Editing a minibinder against an actinomycete UspA domain

The starting design is an 80-residue minibinder modelled against a UspA domain-containing protein from Actinomycetes.

Target: MIVVGVDGSNHSKEALRWAVAQAKAIGGRVHAVMSWDWNTNPFAVGPTSQEDLVGVEEAARLKLADTVAEAVGTSPGVPVFRRVEKGAPAKVLVEASREAELTVVGTRGYGGFRGALLGSVSQQVVQYARSTVVVVRDENED

Starting binder: QELRERGKIVQVELRLPGTNTTLYVYFDPNEESFEKFLKSLRAFYRRQGFSDKEIDELLQKEAKRFKEAYKKVKKEEEEQ

Co-folded model of the target and the binder:
Amino acid sequence: MIVVGVDGSNHSKEALRWAVAQAKAIGGRVHAVMSWDWNTNPFAVGPTSQEDLVGVEEAARLKLADTVAEAVGTSPGVPVFRRVEKGAPAKVLVEASREAELTVVGTRGYGGFRGALLGSVSQQVVQYARSTVVVVRDENED
Amino acid sequence: QELRERGKIVQVELRLPGTNTTLYVYFDPNEESFEKFLKSLRAFYRRQGFSDKEIDELLQKEAKRFKEAYKKVKKEEEEQ
């Protein structure tokens, strides 16, 4: 099973495309994992109620579904399971990596430093994951 | 469970043939992890239409890169 970190960025879509292509080659399956937290916009007031948290999770679920459809279509040729998990992105991915043969991430996500090869999430996944980590870089997305 | 930092890591850079895609692959410093990945990469290249001879040549290059990176990590461990 291949785990892929997805945050909707072009970098994460390239990572997802590679992971699906690899899963096709080995007859495997993909878990596309998106993290969410009520404090995802630094200028917004975070959620203060259970109804607000349900709304944030629903938005993440829709974003993940849209991202997967955009990256690999609705019939990608292998099972692609969509998972939304509450928490810090790196922690969510490291936990998911415990059952993975490969953990796949893009070079950067939203908010990564353009001068660095790896964003902070990808760097943490490399340092802490419980599987082999593959970082996918597309030169056109630099 | 709390996050535990993995030990020393071997990094290998792989340019996918005929694409603009580069993979940076991070293994634990053991041959089993690397050989497992090479098996999966062989399956990937075979699906892309490469011949067994072409795949053997590609994977031999990657194995050389791994051996160099592995030697570097092992040398650093001996210096500690």

The binder's second strand pairs with the target strand running from Val133 to Arg137. Its first helix lies against target Ala21, Gln22 and Ala25, and its N-terminal loop reaches target Val126 to Ser131. All structures and binding changes here are computed from predicted interfaces, not measured. Edits are always to the binder and are made on the template, the best design so far.

Trial 1. Asn20 to Arg changes a loop residue whose backbone bonds to target Glu139, and Arg47 to Gln changes a helix residue lying on target Lys24 and Ala25. Computed binding is about level, so the template stays. New hydrogen bonds to target Asn140 and the Ala25 backbone bring no evident benefit.

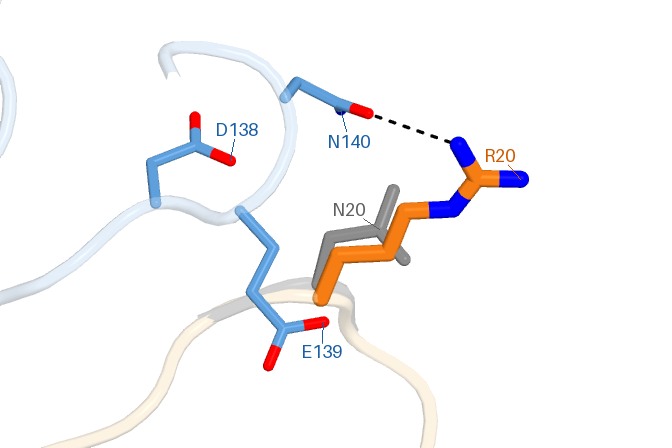
Asn20 to Arg beside target Asp138, Glu139 and Asn140, with the old side chain gray, the new one orange and target residues blue. Throughout, dashed lines are the polar contacts of just the one model drawn; some don't hold up in repeat predictions, and the text doesn't count them.

Trial 2. Leu23 to Asn and Phe27 to Thr alter the second strand where it touches target Trp18, Val134 and Val136, and Thr132, respectively. The variant scores far below the template. Thr27 hydrogen-bonds to target Thr132, but Asn23 loses Val136 and neighboring packing loosens. A polar amide probably suits this greasy patch poorly.

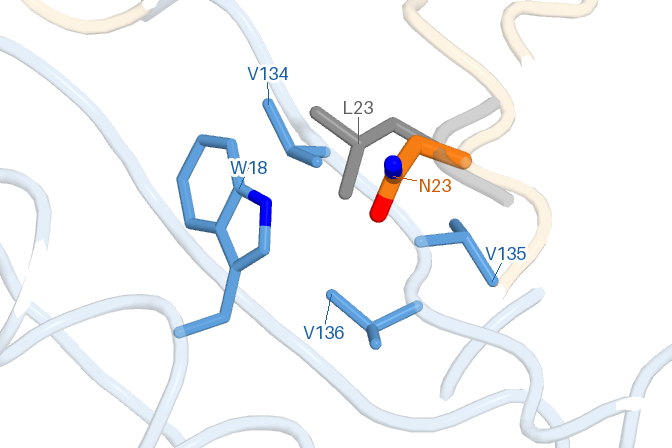
Leu23 to Asn with target Trp18, Val134, Val135 and Val136.

Trial 3. The edits are Arg6 to Trp, Lys36 to Tyr and Ser40 to Leu. Arg6 hydrogen-bonds to the backbone of target Val126 and Ser131, Lys36 grazes target Glu101, and Ser40 bonds to target Gln22. The predicted effect is negative, and the template stays. Both new helix residues pack on target Ile26, but Trp6 makes none of arginine's hydrogen bonds, a plausible cost.

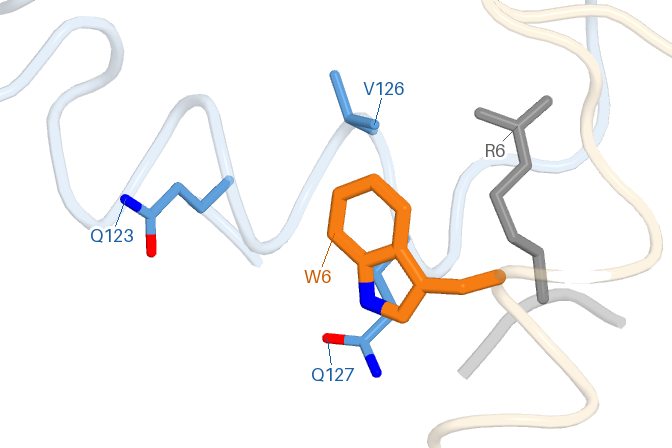
Arg6 to Trp near target Gln123, Val126 and Gln127, with the old binder laid onto the new pose.

Trial 4. Val25, on target Val134, becomes Tyr, and Phe44, on target Ala21, Gln22 and Ala25, becomes Gln. Predicted affinity is essentially unchanged, as is the template. Both new residues reach target Trp18, perhaps offsetting the lost helix packing.

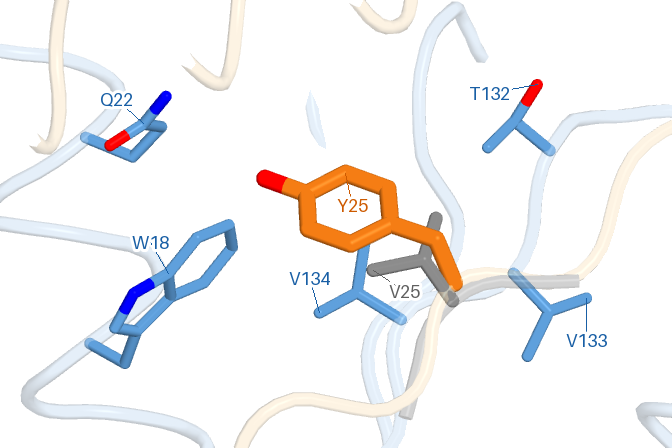
Val25 to Tyr with target Trp18, Gln22 and Thr132 to Val134.

Trial 5. This trial combines Leu3 to Met, Arg6 to Met, Asn20 to Gln and Phe37 to Leu. Leu3 touches target Lys91 and Val94, and Phe37 touches target Leu102 and Val134; the other two hold their backbone bonds. Computed binding goes down, and the edits are dropped. Gln20 keeps its bond, but Met3 and Met6 make little contact and Leu37 loses target Val134, so several losses may contribute.

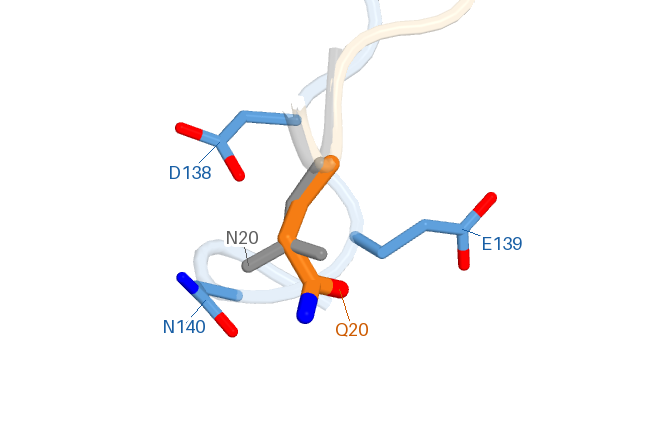
Asn20 to Gln beside target Asp138, Glu139 and Asn140.

Trial 6. Arg6 to Gln accompanies Leu16 to Lys, Leu23 to Lys and Tyr26 to Phe. Leu16 brushes target Trp18, Leu23 fills the adjoining hydrophobic patch, and Tyr26 rests on target Val126 and Val135. The set is expected to reduce affinity sharply and is discarded. The model finds no reliable placement for the binder; burying a charge at 23 and losing Arg6 are likely causes.

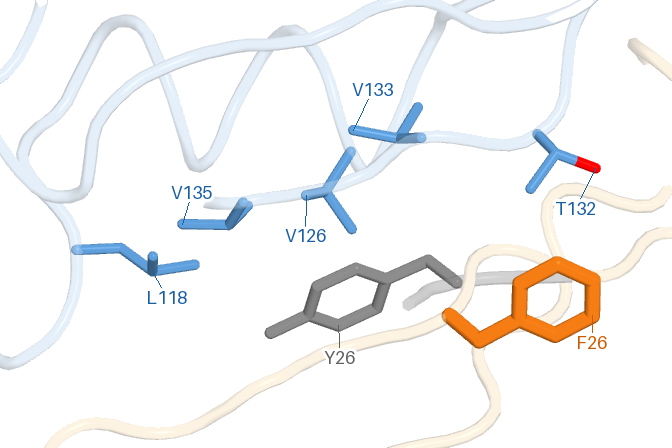
Tyr26 to Phe near target Leu118, Val126, Val133 and Val135, with the variant laid onto the earlier pose.

Trial 7. Gln1 to Lys, Glu5 to Gln and Asn20 to Gly change loop residues that respectively graze target Arg98, touch Tyr128 and bond to Glu139. The variant scores below the template. The latter two contacts survive, and Lys1 grazes target Lys91. The contacts do not clearly explain the decline.

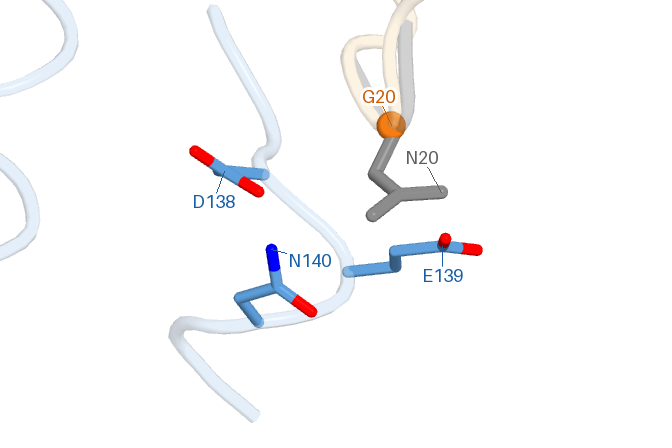
Asn20 to Gly beside target Asp138, Glu139 and Asn140.

Trial 8. Arg6 to Phe and Val25 to Ala alter contacts with the target's Val126 region and Val134, while Phe44 to Leu and Arg47 to Lys alter those around target Ala25. The predicted effect is negative, leaving the template in place. Contacts thin at all four positions, and the missing Arg6 hydrogen bonds are again a suspect.

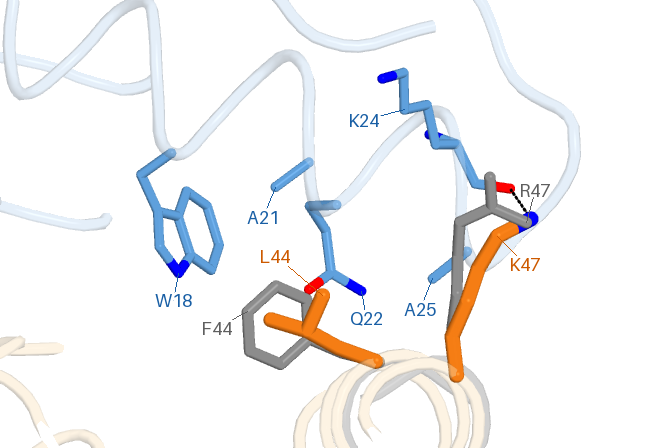
Phe44 to Leu and Arg47 to Lys with target Trp18, Ala21, Gln22, Lys24 and Ala25.

Trial 9. The edits are Leu3 to Tyr, Arg4 to Pro, Glu5 to Pro and Phe44 to Leu. The old residues sit, in order, by target Val94, like-charged Arg130, Tyr128 and Ala25. Computed binding goes up, and this becomes the template. Tyr3 hydrogen-bonds to target Glu95 and Arg98, the Pro4 backbone bonds to Arg130, Pro5 packs on Gln127 and Tyr128, and Leu44 keeps the helix contacts. Less repulsion and a stiffer, better anchored loop may together account for it.

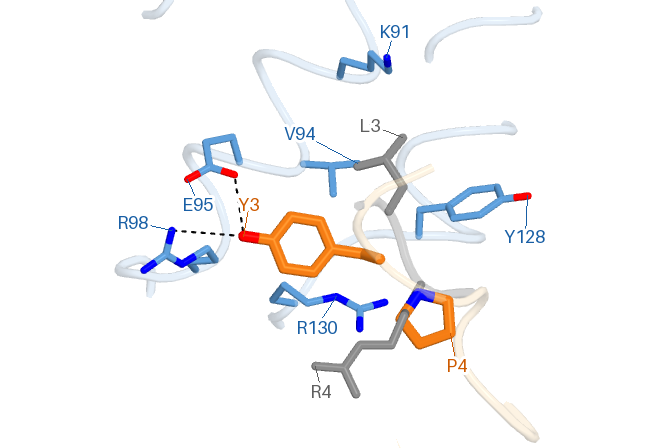
Leu3 to Tyr and Arg4 to Pro among target Lys91, Val94, Glu95, Arg98, Tyr128 and Arg130.

Trial 10. Glu2 to Asn changes a residue without lasting contact. Alongside it come Pro4 to Met at target Arg130, Tyr26 to Lys at target Val126, Val133 and Val135, and Ala43 to Glu at target Ala25. The variant scores far below the template, and no dependable pose emerges. Placing charges on two nonpolar surfaces is a likely cause.

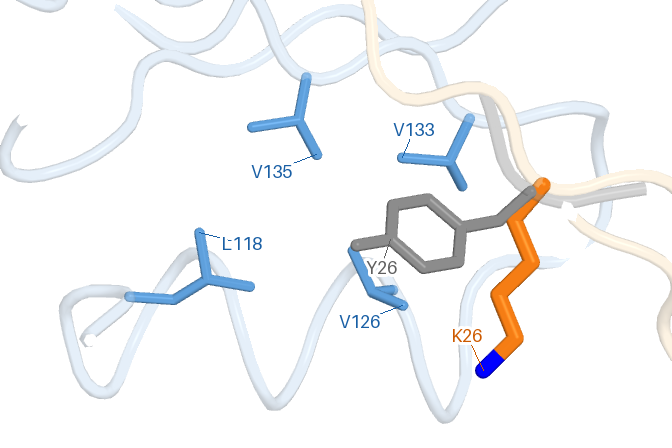
Tyr26 to Lys with target Leu118, Val126, Val133 and Val135.

Trial 11. Ser40, bonded to target Gln22, becomes Met, and Lys71, which has no stable target contact, becomes Arg. The pair is expected to enhance affinity and joins the template. Met40 keeps the backbone bond and reaches target Ile26, Glu101 and Leu102, while Arg71 stays out of contact. The added reach is the likelier explanation.

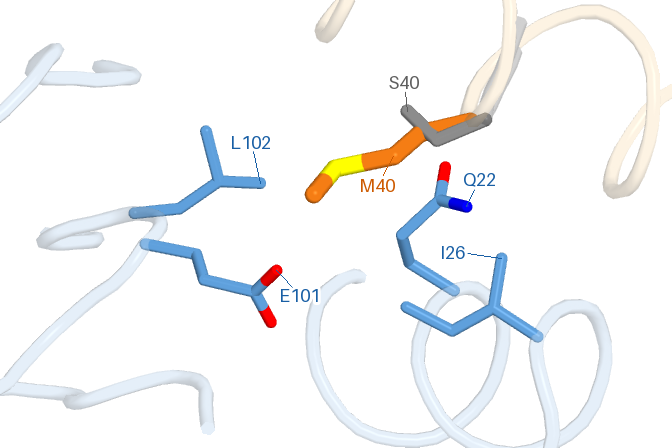
Ser40 to Met with target Gln22, Ile26, Glu101 and Leu102.

Trial 12. Leu16 to Met and Tyr26 to Phe change residues that brush target Trp18 and cover the target valines, respectively; Tyr70 to Arg lies off the interface. The predicted effect is neutral, so the template stays. Phe26 keeps all of tyrosine's contacts, suggesting that the ring matters more than the hydroxyl.

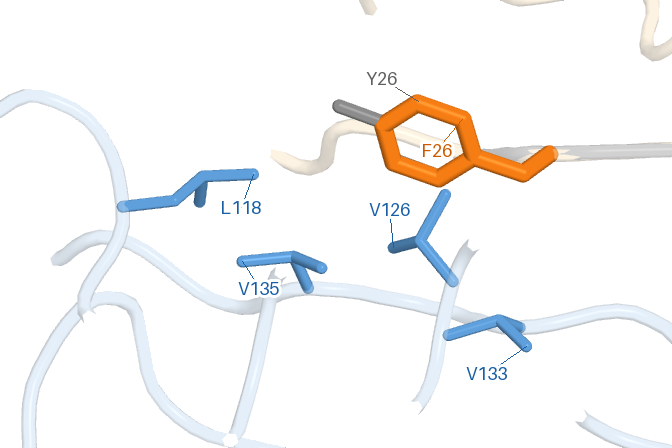
Tyr26 to Phe with target Leu118, Val126, Val133 and Val135.

Trial 13. Lys36 to Arg, Met40 to Lys and Arg47 to Tyr all fall in the first helix. Lys36 currently has no steady contact, Met40 reaches target Leu102, and Arg47 sits near like-charged target Lys24. Computed binding holds steady, and the edits are not kept. Lys40 preserves the packing and forms a salt bridge with target Glu101, so its long chain apparently substitutes for methionine. Tyr47 keeps its packing without the repulsion.

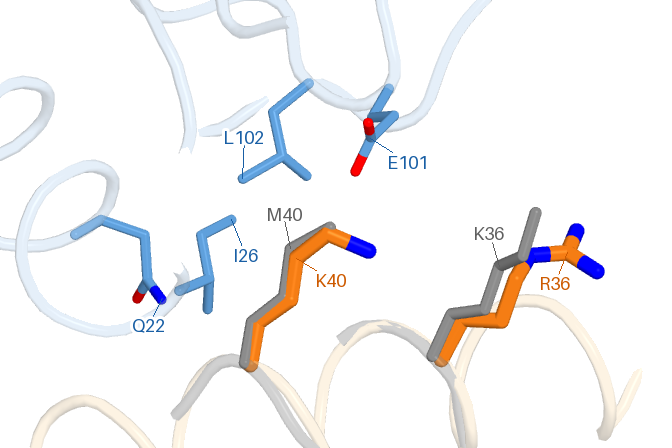
Met40 to Lys and Lys36 to Arg with target Gln22, Ile26, Glu101 and Leu102.

Trial 14. Tyr3 to Gln and Arg6 to Ser replace the loop residues bonded to target Glu95 and Arg98 and to the Val126 region. Val25 to Ile and Ser33 to Thr lie by target Val134 and Thr132. The predicted effect is strongly negative, and the template stands. Gln3 makes only a backbone bond to target Arg130 and Ser6 loses contact. The other two behave as before, pointing to the loop.

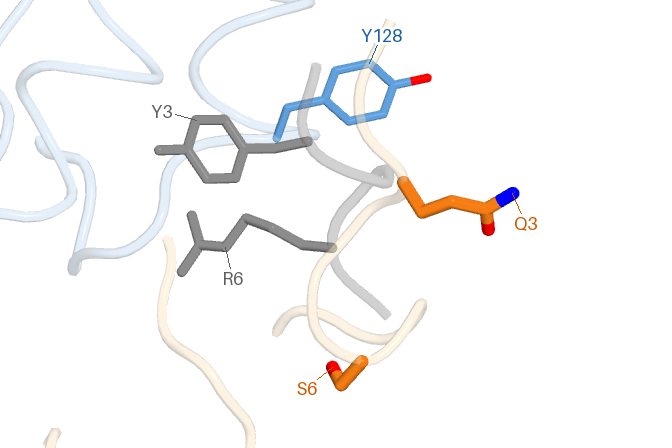
Arg6 to Ser and Tyr3 to Gln near target Tyr128, with the old binder laid onto the new pose.

Trial 15. Val25 to Ala and Tyr26 to Arg change neighbors covering the target's Val133 to Val135 stretch. Computed binding goes down steeply, and both are dropped. The binder shifts: Arg26 bonds to the backbone of target Val126 and Gln127, its strand pairing with Val133 disappears, and Tyr3 leaves target Glu95 and Arg98. Losing hydrophobic cover probably unseats the strand.

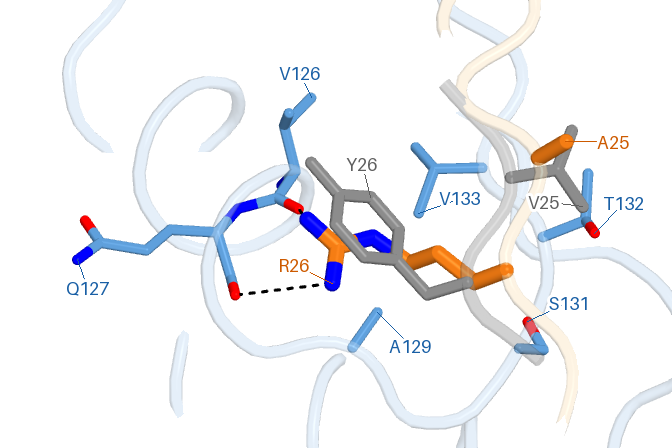
Tyr26 to Arg and Val25 to Ala near target Val126, Gln127 and Ser131 to Val133, with the old binder laid onto the new pose.

Trial 16. Tyr24, which packs on target Leu117 and Arg137 and hydrogen-bonds to the latter, becomes Val. So does Met40, which lies on target Ile26, Glu101 and Leu102. The variant scores well below the template. Val24 retains only its backbone pairing, and Val40 loses Ile26 and Glu101. Valine seems too short at one or both sites.

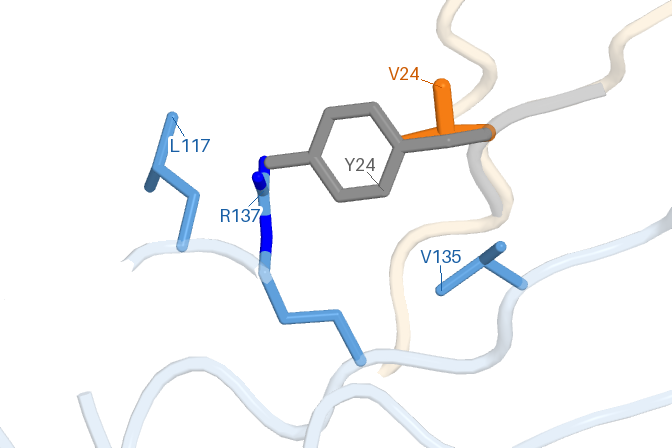
Tyr24 to Val with target Leu117, Val135 and Arg137.

Trial 17. The edits are Leu14 to Ile, off the interface; Ser33 to Val, at the fringe of target Thr132; and Arg47 to Tyr, on target Lys24 and Ala25. The predicted effect is positive, and all three are kept. Tyr47 packs as before without the like charge, while the others add no contacts. Charge relief may help, but trials 1 and 13 also removed this charge without a net gain, so the cause is uncertain.

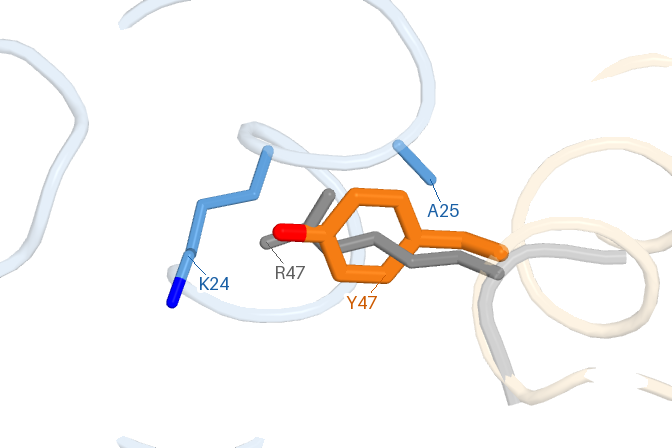
Arg47 to Tyr with target Lys24 and Ala25.

The best design carries the edits of trials 9, 11 and 17. It scores far above the start, and its interface is predicted with confidence.

Final binder: QEYPPRGKIVQVEIRLPGTNTTLYVYFDPNEEVFEKFLKMLRALYRYQGFSDKEIDELLQKEAKRFKEAYRKVKKEEEEQ

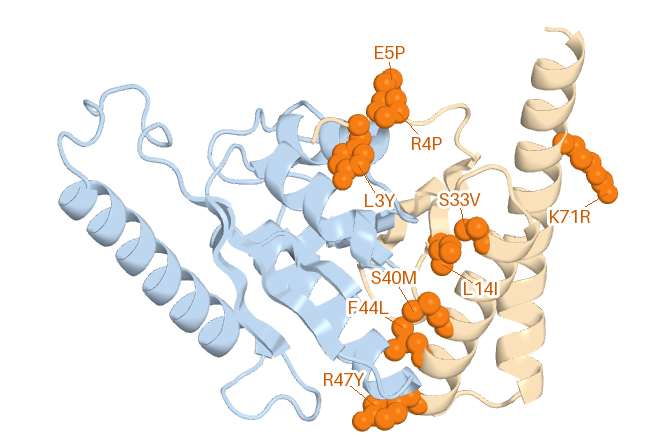
The final complex, with the target pale blue, the binder pale orange and side chains that differ from the start as orange spheres.

The predictions favor a binder strand paired with target Val133 to Arg137. It should carry a hydrophobic residue such as Leu at 23, Tyr at 24 to reach target Arg137, and an aromatic ring at 26 over the target valines. In the binder's loop, they favor Tyr3 against target Glu95 and Arg98, prolines at 4 and 5, and Arg6 bonding to the target backbone; every variant lacking Arg6 scores lower. In the helix, they favor a long side chain at 40, either Met or Lys, with Leu44 and Tyr47 fitting against the target helix around Ala25.

They disfavor polar or charged residues at 23 and 26, shortening 24 and 40 together, and possibly positive charge beside target Arg130 or Lys24. Because every trial combines edits, these single-position preferences remain inferences.